The target was a MoaD/ThiS family protein from Chloroflexota.

Target sequence (residues carry no prefix): MASGVAASGDEVCVMLVKVELLGDLGKSTEGGDKKVDIEVDEGITVGEVLERLGVTREQTWNAAMNGNLAYSTDIVTKDATLIVFPPIAGG

Starting antibody Fv (heavy chain H:, light chain L:, each numbered sequentially): VH: EVQLVQSGAEVKKPGESLNISCKASGYIFTDGFMAWVRQLPGKGLEWMGIIWPSDSDTRYSPSFQGQVTISADKSISTAYLQWRSLKASDSAVYYCARGAGADSPDGLWGRGTLVTVSS VL: QSVLTQPPSVSGAPGQRVTISCAGSSSNPGAINLVYWYQQLPGTAPKLLIYGNNKRASGVPDRFSGSKSGTSASLAITGLQAEDEADYYCQSFDLTDTFAIVFGTGTKVTVL

Computed backbone of the complex, before any changes:
Amino acid sequence: MASGVAASGDEVCVMLVKVELLGDLGKSTEGGDKKVDIEVDEGITVGEVLERLGVTREQTWNAAMNGNLAYSTDIVTKDATLIVFPPIAGG
Amino acid sequence: EVQLVQSGAEVKKPGESLNISCKASGYIFTDGFMAWVRQLPGKGLEWMGIIWPSDSDTRYSPSFQGQVTISADKSISTAYLQWRSLKASDSAVYYCARGAGADSPDGLWGRGTLVTVSS
Amino acid sequence: QSVLTQPPSVSGAPGQRVTISCAGSSSNPGAINLVYWYQQLPGTAPKLLIYGNNKRASGVPDRFSGSKSGTSASLAITGLQAEDEADYYCQSFDLTDTFAIVFGTGTKVTVL
Repeated sequence: MASGVAASGDEVCVMLVKVELLGDLGKSTEGGDKKVDIEVDEGITVGEVLERLGVTREQTWNAAMNGNLAYSTDIVTKDATLIVFPPIAGG
Repeated sequence: EVQLVQSGAEVKKPGESLNISCKASGYIFTDGFMAWVRQLPGKGLEWMGIIWPSDSDTRYSPSFQGQVTISADKSISTAYLQWRSLKASDSAVYYCARGAGADSPDGLWGRGTLVTVSS
Repeated sequence: QSVLTQPPSVSGAPGQRVTISCAGSSSNPGAINLVYWYQQLPGTAPKLLIYGNNKRASGVPDRFSGSKSGTSASLAITGLQAEDEADYYCQSFDLTDTFAIVFGTGTKVTVL
């Protein structure tokens, strides 16, 4: 009883991430949705968010987080907006 | 070889419609995007919009939203730029440009379509 | 409304180095993300020189180099030659609301 007060899941931060998938990337999601809101734990990477949405490492993509270019290993910030798009030039 | 072949020069009057085209060859048309770029006489390059031909996902510059329609026909590897009602201020050169998989200075841009709108 | 500002013109004698800056605006300083450079010779379509900030397109001489620092990018032309006289444009993306392509204002290079 006393341990549940101090060690409760209140310290696990769940955050909402808004994702927009451009071009054919939207076909990877459940139902083919291009705009998806996803709840994730703090510390998740951009790549991990996309993998949960069905966009795999074998697919080629670029991402912007809150308007700035982001990489697969970048940590997703609280209340982030991700725009994910297919390669534009130069492979 | 990679080519983007644009339709020929146009001389039009204000209020007329226009559809200009950009036919791609030498690469897989559905790999990547096609952009349309305007260049007013003596001026710089202005992005008008972009389409991913694979699913016709289309994005417009705010300055051109509602002013033109961008589309693509995958079966003939062709992108289009359309006006319902031309204005004299639409007189310009219009380029198509591809964005996917290309690192060559050649074949990324069409040669341009000169559009002249005058009464 | 993203704007990439370039100097209207730069000039140099043959063999000299010129640089062309490309800067994001104060209202959108993050517009410099992934930078491309194009050369437009008089009366012709633009052609790719630099992609991915600093990678030369196939066949582009190594006297052309691109770089990016913070909210600005730069194209350098060393060993300036008469054939380099052209208009040069940077291009990047504005990804703050939706996907957008942004061109720089353009720079005329004159070879003296």

Every structure and effect on binding here was a computational prediction, not a measurement.

Round 1 applied H:F33K + L:F99Q, and predicted binding went down. Aromatic rings in CDR-H1 and CDR-L3 gave way to flexible, polar side chains. Neither this variant nor the start could be placed reliably on the target, so no contacts explained the drop.

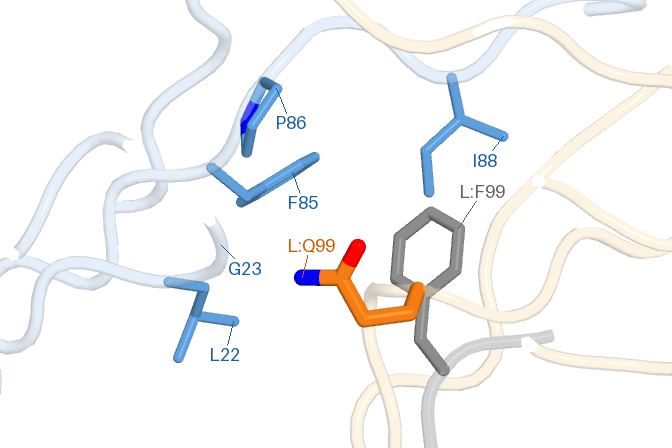
L:F99Q near target Leu22, Phe85 and Ile88, with the old binder overlaid on the new pose (old side chain gray, new orange, target blue). These views use one predicted model apiece and draw its polar contacts as dashes; the text follows the consensus of the predictions, so the two can differ.

In round 2 the binder carried L:G30Y + L:Y51S + L:T96L + L:T98W, and its computed affinity held roughly steady. A pose did emerge: L:Tyr30 lay against target Asn68 and L:Leu96 against Gly67, while L:Ser51 grazed Gly90 and L:Trp98 grazed Ile83. These contacts brought no clear advantage, and the start remained the current lead.

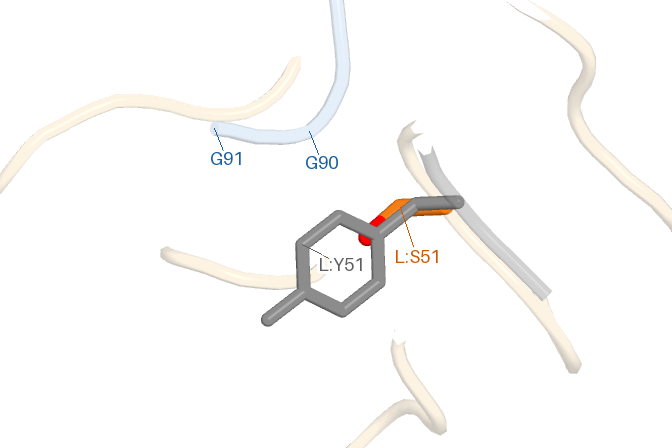
L:Y51S beside target Gly90 and Gly91.

The round 3 variant, H:F33A + H:R59S + L:Y36A + L:Y51Q, was predicted to bind about as strongly as the current lead. Replacing three rings and an arginine with smaller side chains left the binding mode unresolved, and the changes were dropped.

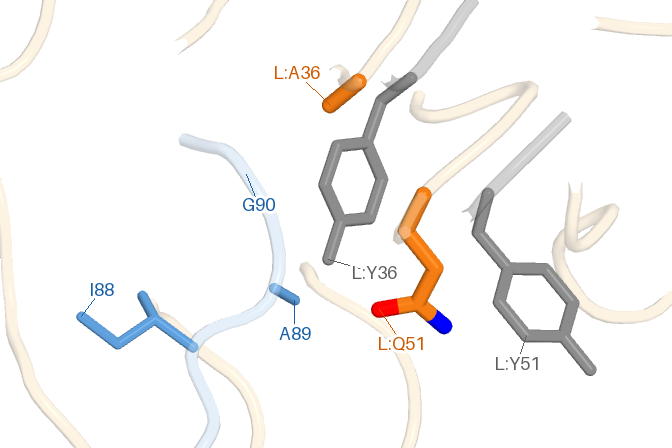
L:Y51Q and L:Y36A with target Ile88, Ala89 and Gly90.

With H:F33Y + H:W52F + H:A97N + H:A102D in round 4, modelled binding appeared enhanced. Where the start had no settled pose, H:Tyr33 now rested on Ile88 and H:Phe52 on Leu22, Gly23 and Pro86, nonpolar surfaces that suit aromatic rings. H:Asp102 hydrogen-bonded to Gly90 backbone to backbone, which need not require aspartate, and H:Asn97 made no lasting contact. No single change could be credited, and all four entered the current lead.

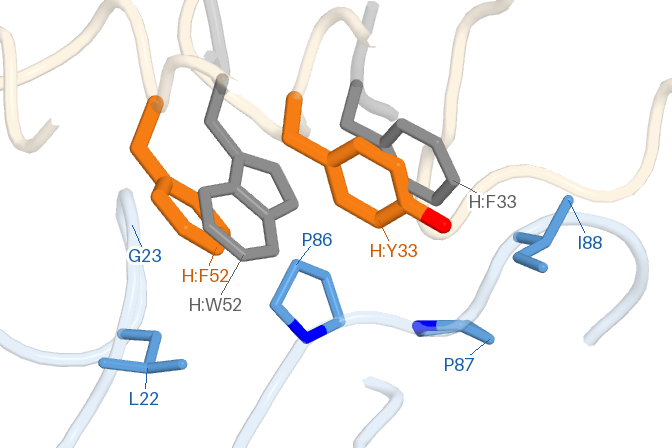
H:W52F and H:F33Y with target Leu22, Gly23, Pro86 and Ile88.

When round 5 added L:G30V + L:T98S, predicted binding went up sharply. L:Val30, like the glycine before it, had no stable contact, and L:Ser98 only brushed Ile83. The new bonds arose elsewhere: H:Ser54 hydrogen-bonded to Asp24, and L:Asn33 to the backbone of Gly67 and Leu69, although H:Leu108 left Ala89. The effect was probably indirect, perhaps through the shape of the light-chain loops. This variant became the current lead.

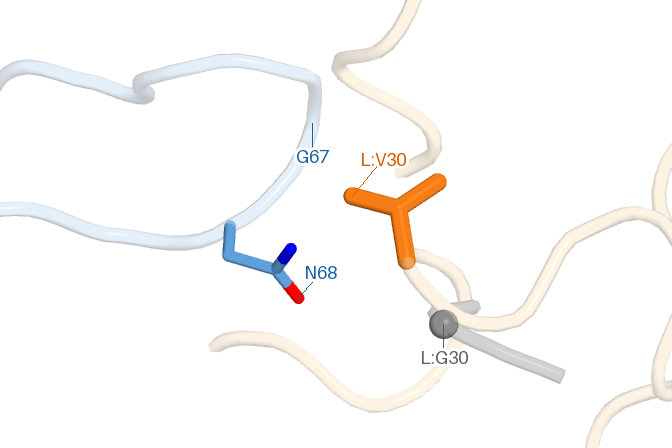
L:G30V near target Gly67 and Asn68, with the old binder overlaid on the new pose.

Round 6 gave the binder H:S54D + L:L95S + L:T96G + L:D97N, and its expected affinity fell steeply. No reliable pose remained. H:Ser54 had hydrogen-bonded to both the side chain and backbone of Asp24, which an aspartate would probably repel. L:Leu95 had covered Ala64, Gly67 and Phe85, a nonpolar patch poorly suited to serine. The other two positions had made only glancing contacts.

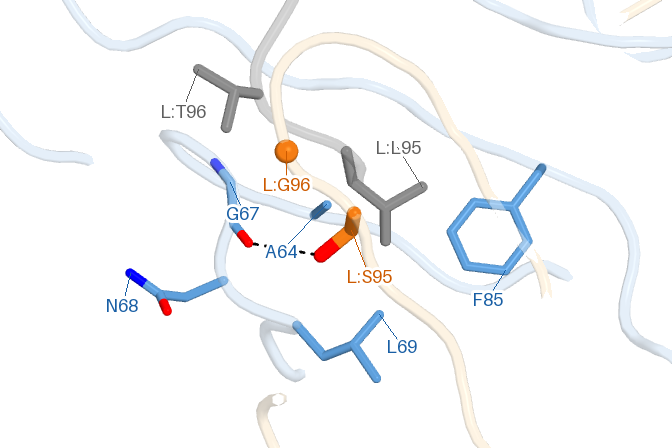
L:L95S and L:T96G with target Ala64, Gly67 and Phe85.

The H:S54G + L:L95R variant of round 7 was predicted to bind far less strongly than the current lead. It too lacked a dependable pose. Glycine removed the hydroxyl that had engaged Asp24, and arginine brought a charge to the leucine's nonpolar site. Either could have been responsible.

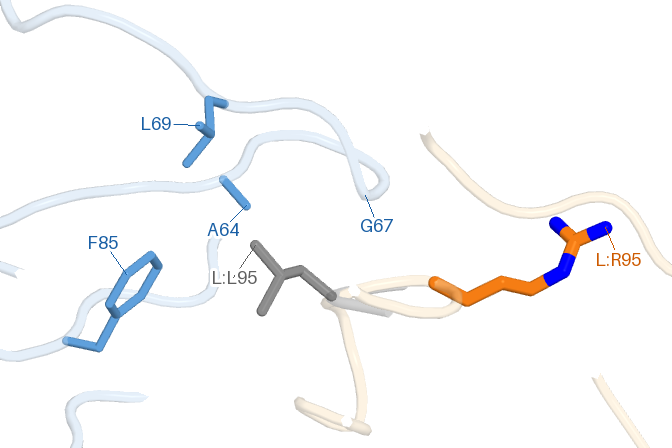
L:L95R overlaid on the earlier design's pose, near target Ala64, Gly67 and Phe85.

In the presence of L:Y51F + L:F99Y, in round 8, computed binding appeared greatly diminished. Without its hydroxyl, the ring at L:51 moved from Ala89 and Gly90 to Gly90 and Gly91, and L:Leu34 lost contact with those glycines. L:Tyr99 kept the phenylalanine's partners, Leu22 and Phe85. A hydroxyl may have been costly in that oily setting, but such modest differences did not fully explain the large loss.

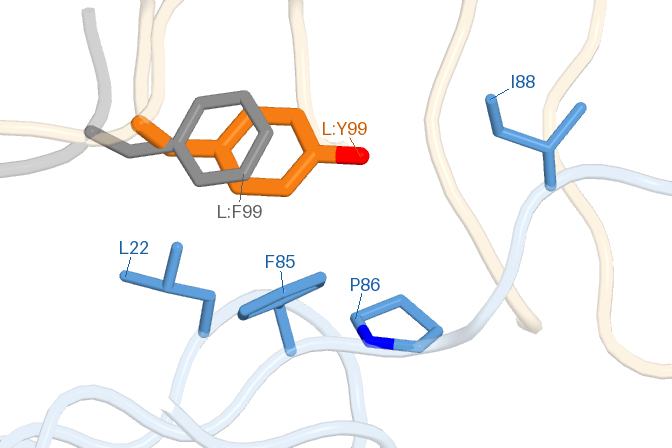
L:F99Y among target Leu22, Phe85, Pro86 and Ile88.

Round 9 applied L:N33T + L:L95R, and predicted binding went far down. The variant could not be placed with confidence. The amide of L:Asn33 had reached the backbone of Gly67 and Leu69, which the shorter, branched threonine might not manage. Arginine again replaced L:Leu95, suggesting a need for a hydrophobic side chain there, though it was never tested alone.

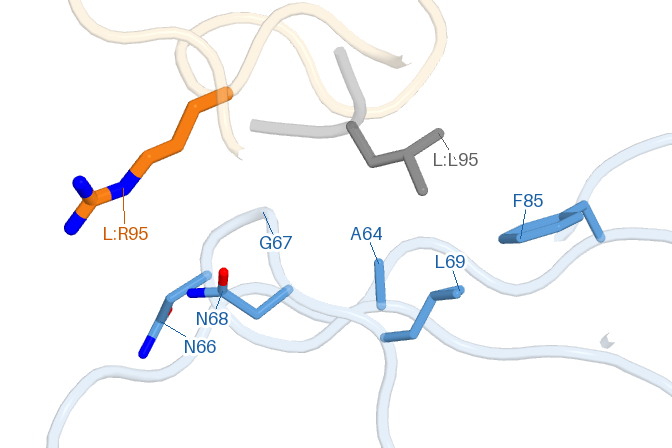
L:L95R overlaid on the earlier design's pose, with target Ala64, Gly67, Leu69 and Phe85.

With the binder carrying H:D102V + L:Y51V in round 10, its modelled affinity fell heavily. H:Val102 skimmed Ala89 through Gly91, where the aspartate had skimmed only Ala89. L:Val51 scarcely reached Ala89, whereas the tyrosine had leaned on both Ala89 and Gly90. A hydrogen bond from H:Ser54 to Asp24 and those from L:Asn33 also disappeared, so the disturbance seemed to spread across the interface.

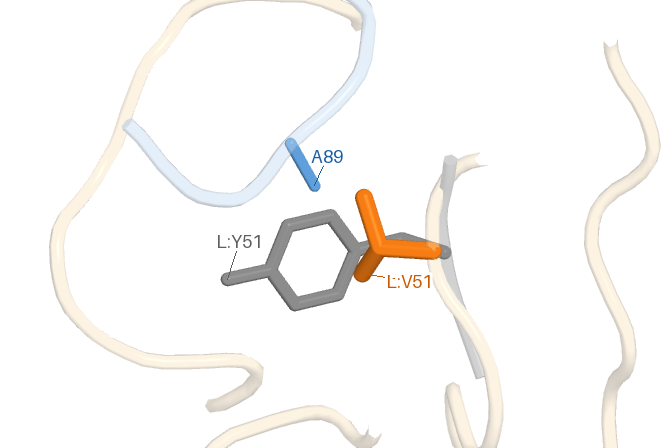
L:Y51V beside target Ala89, with the old binder overlaid on the new pose.

The round 11 variant, H:S54K + H:R59M + H:G101M + L:S98A, was expected to bind much more weakly than the current lead. H:Lys54 traded the serine's hydrogen bonds for a salt bridge with Asp24, while H:Met59 gave up the arginine's salt bridge with Glu20 and settled on Leu22. H:Met101 pressed on Pro87, which glycine had only brushed, L:Ala98 still grazed Ile83, and H:Asp57 gained a hydrogen bond to the Gly23 backbone. These plausible new contacts apparently did not repay the polar ones lost.

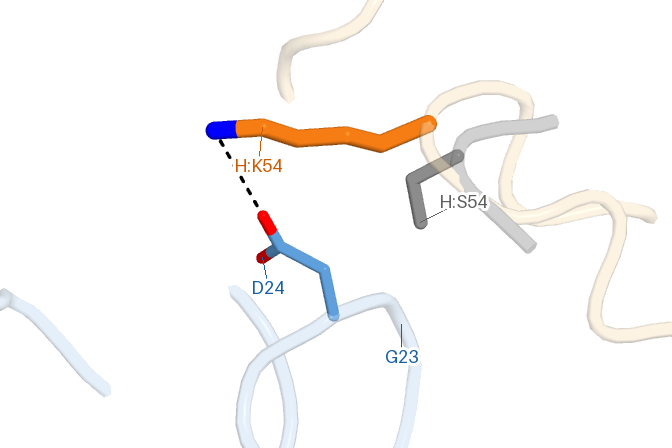
H:S54K beside target Gly23 and Asp24.

With H:F52L + H:S54T + H:R59E + L:S98K in round 12, predicted binding appeared severely diminished. The pose became uncertain. Glutamate at H:59 would have faced the like charge of Glu20, and leucine lacked the flat ring that had covered Leu22, Gly23 and Pro86. Threonine added bulk beside Asp24, and lysine a charge near Ile83. Their effects could not be separated.

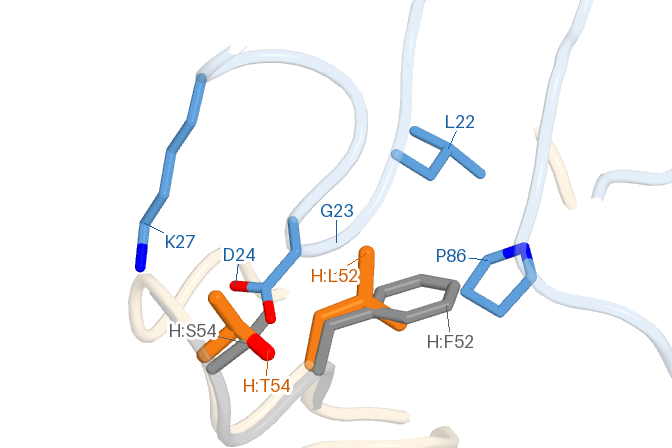
H:F52L and H:S54T overlaid on the earlier design's pose, near target Leu22, Asp24 and Pro86.

When round 13 applied H:G107P + L:I101V, computed binding went up. Neither original residue had held a steady contact, but in a shifted pose H:Pro107 met Ala89 and L:Val101 met Gly91, the target's C-terminal residue. H:Tyr33 and H:Ala35 also closed on Gly91, and the tyrosine hydrogen-bonded to the Ala89 backbone, while L:Asn33 released Gly67 and Leu69. Proline may have stiffened CDR-H3, and the smaller valine may have made room for the target's tail. Both joined the current lead.

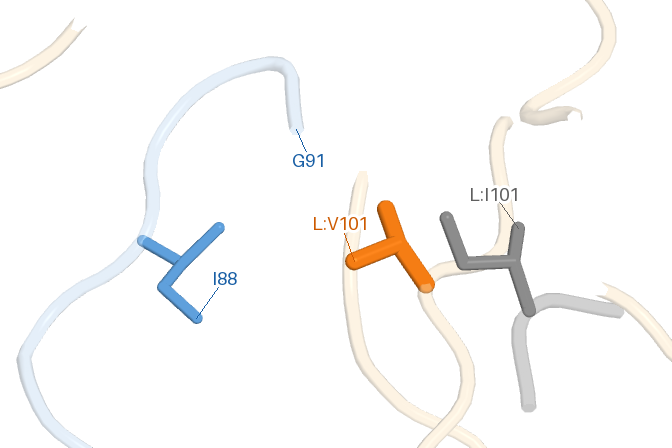
L:I101V with target Ile88 and Gly91.

In round 14 the binder carried H:Y33L + H:A35L + H:P107I + L:F93I, and its predicted affinity fell sharply. H:Leu33 kept Ile88 but lost Gly91 and the hydrogen bond to Ala89. H:Leu35 merely grazed Ala89 instead of meeting Gly91. H:Ile107 reached Gly90 as well as Ala89, and L:Ile93 retained Phe85 and Ile88. As the pose moved, H:Trp47 lost Gly91 and H:Ile50 lost Ile88. Larger residues at H:35 and H:107 may have crowded the tail.

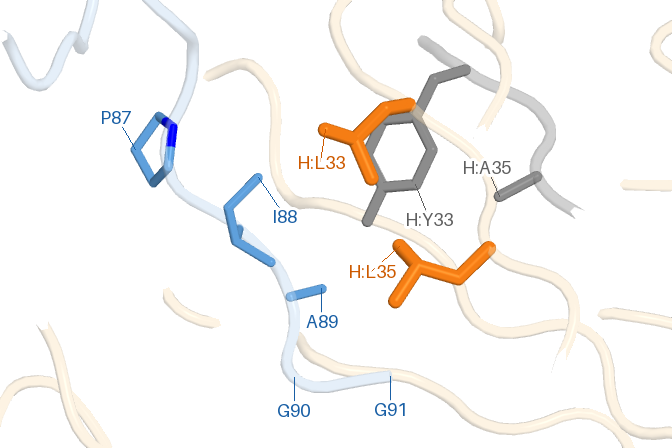
H:Y33L and H:A35L along target Pro87 through Gly91.

The round 15 variant, H:Y33M + H:D55K + H:G101Y + L:F99R, was modelled as binding far less strongly than the current lead. No trustworthy pose survived. Methionine lacked the hydroxyl of H:Tyr33, lysine reversed the charge that had paired H:Asp55 with Lys34, and H:Tyr101 added bulk near Pro86 and Pro87. Arginine replaced a ring nestled among Leu22, Phe85 and Ile88. Any of these could have contributed.

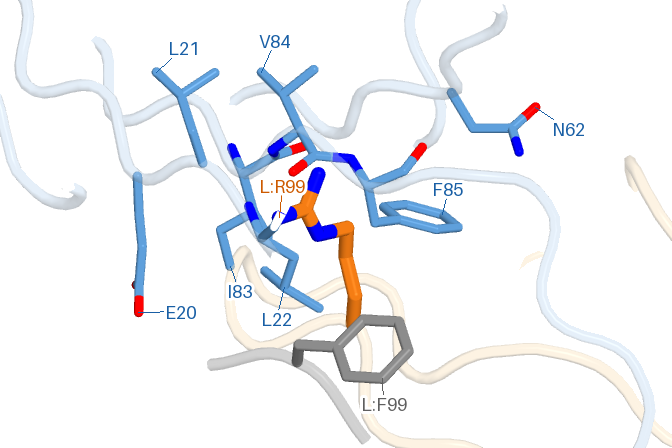
L:F99R overlaid on the earlier design's pose, near target Glu20, Leu22 and Phe85.

The best design came from round 13 and was predicted to bind far better than the start, with a confidently modelled interface. It carried H:F33Y + H:W52F + H:A97N + H:A102D + H:G107P + L:G30V + L:T98S + L:I101V.

Final sequence: VH: EVQLVQSGAEVKKPGESLNISCKASGYIFTDGYMAWVRQLPGKGLEWMGIIFPSDSDTRYSPSFQGQVTISADKSISTAYLQWRSLKASDSAVYYCNRGAGDDSPDPLWGRGTLVTVSS VL: QSVLTQPPSVSGAPGQRVTISCAGSSSNPVAINLVYWYQQLPGTAPKLLIYGNNKRASGVPDRFSGSKSGTSASLAITGLQAEDEADYYCQSFDLTDSFAVVFGTGTKVTVL

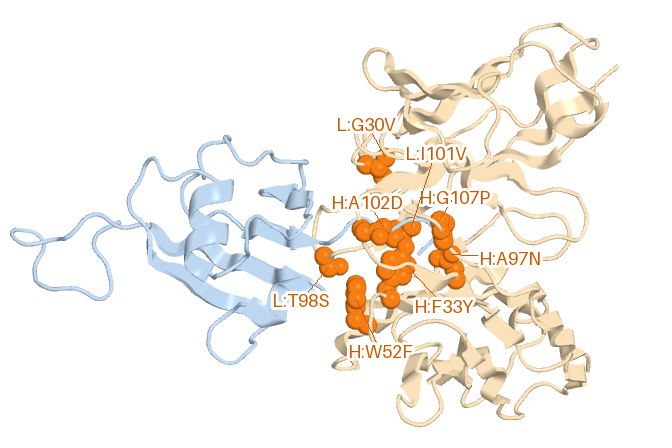
The final complex, with the target pale blue, the binder pale orange and side chains that differ from the start as orange spheres.

Overall, the predictions favored a binder that enclosed the target's tail, Ile88 to Gly91. Because that stretch offered mostly backbone, it suited hydrogen-bonding side chains: H:Tyr33, H:Trp47, H:Asn97, L:Tyr38 and L:Gln91. Compact residues at H:Ala35, H:Pro107 and L:Val101 fitted around it.

They also favored nonpolar cover for the surface around Leu22, Phe85, Pro86 and Ile88, supplied by the rings of H:Phe52, L:Phe93 and L:Phe99 and by L:Leu34 and L:Leu95. Along the charged edge, CDR-H2 offered a small hydroxyl at H:Ser54 for Asp24 and Lys27, acids at H:Asp55 and H:Asp57 for Lys34, and a positive charge at H:Arg59 for Glu20.

Since changes always came in groups, these preferences remained inferences. With that caveat, the predictions argued against polar or charged replacements for L:Leu95 and L:Phe99, against replacing H:Ser54 or reversing the CDR-H2 charges, and against crowding the tail or stripping away its hydrogen-bond partners.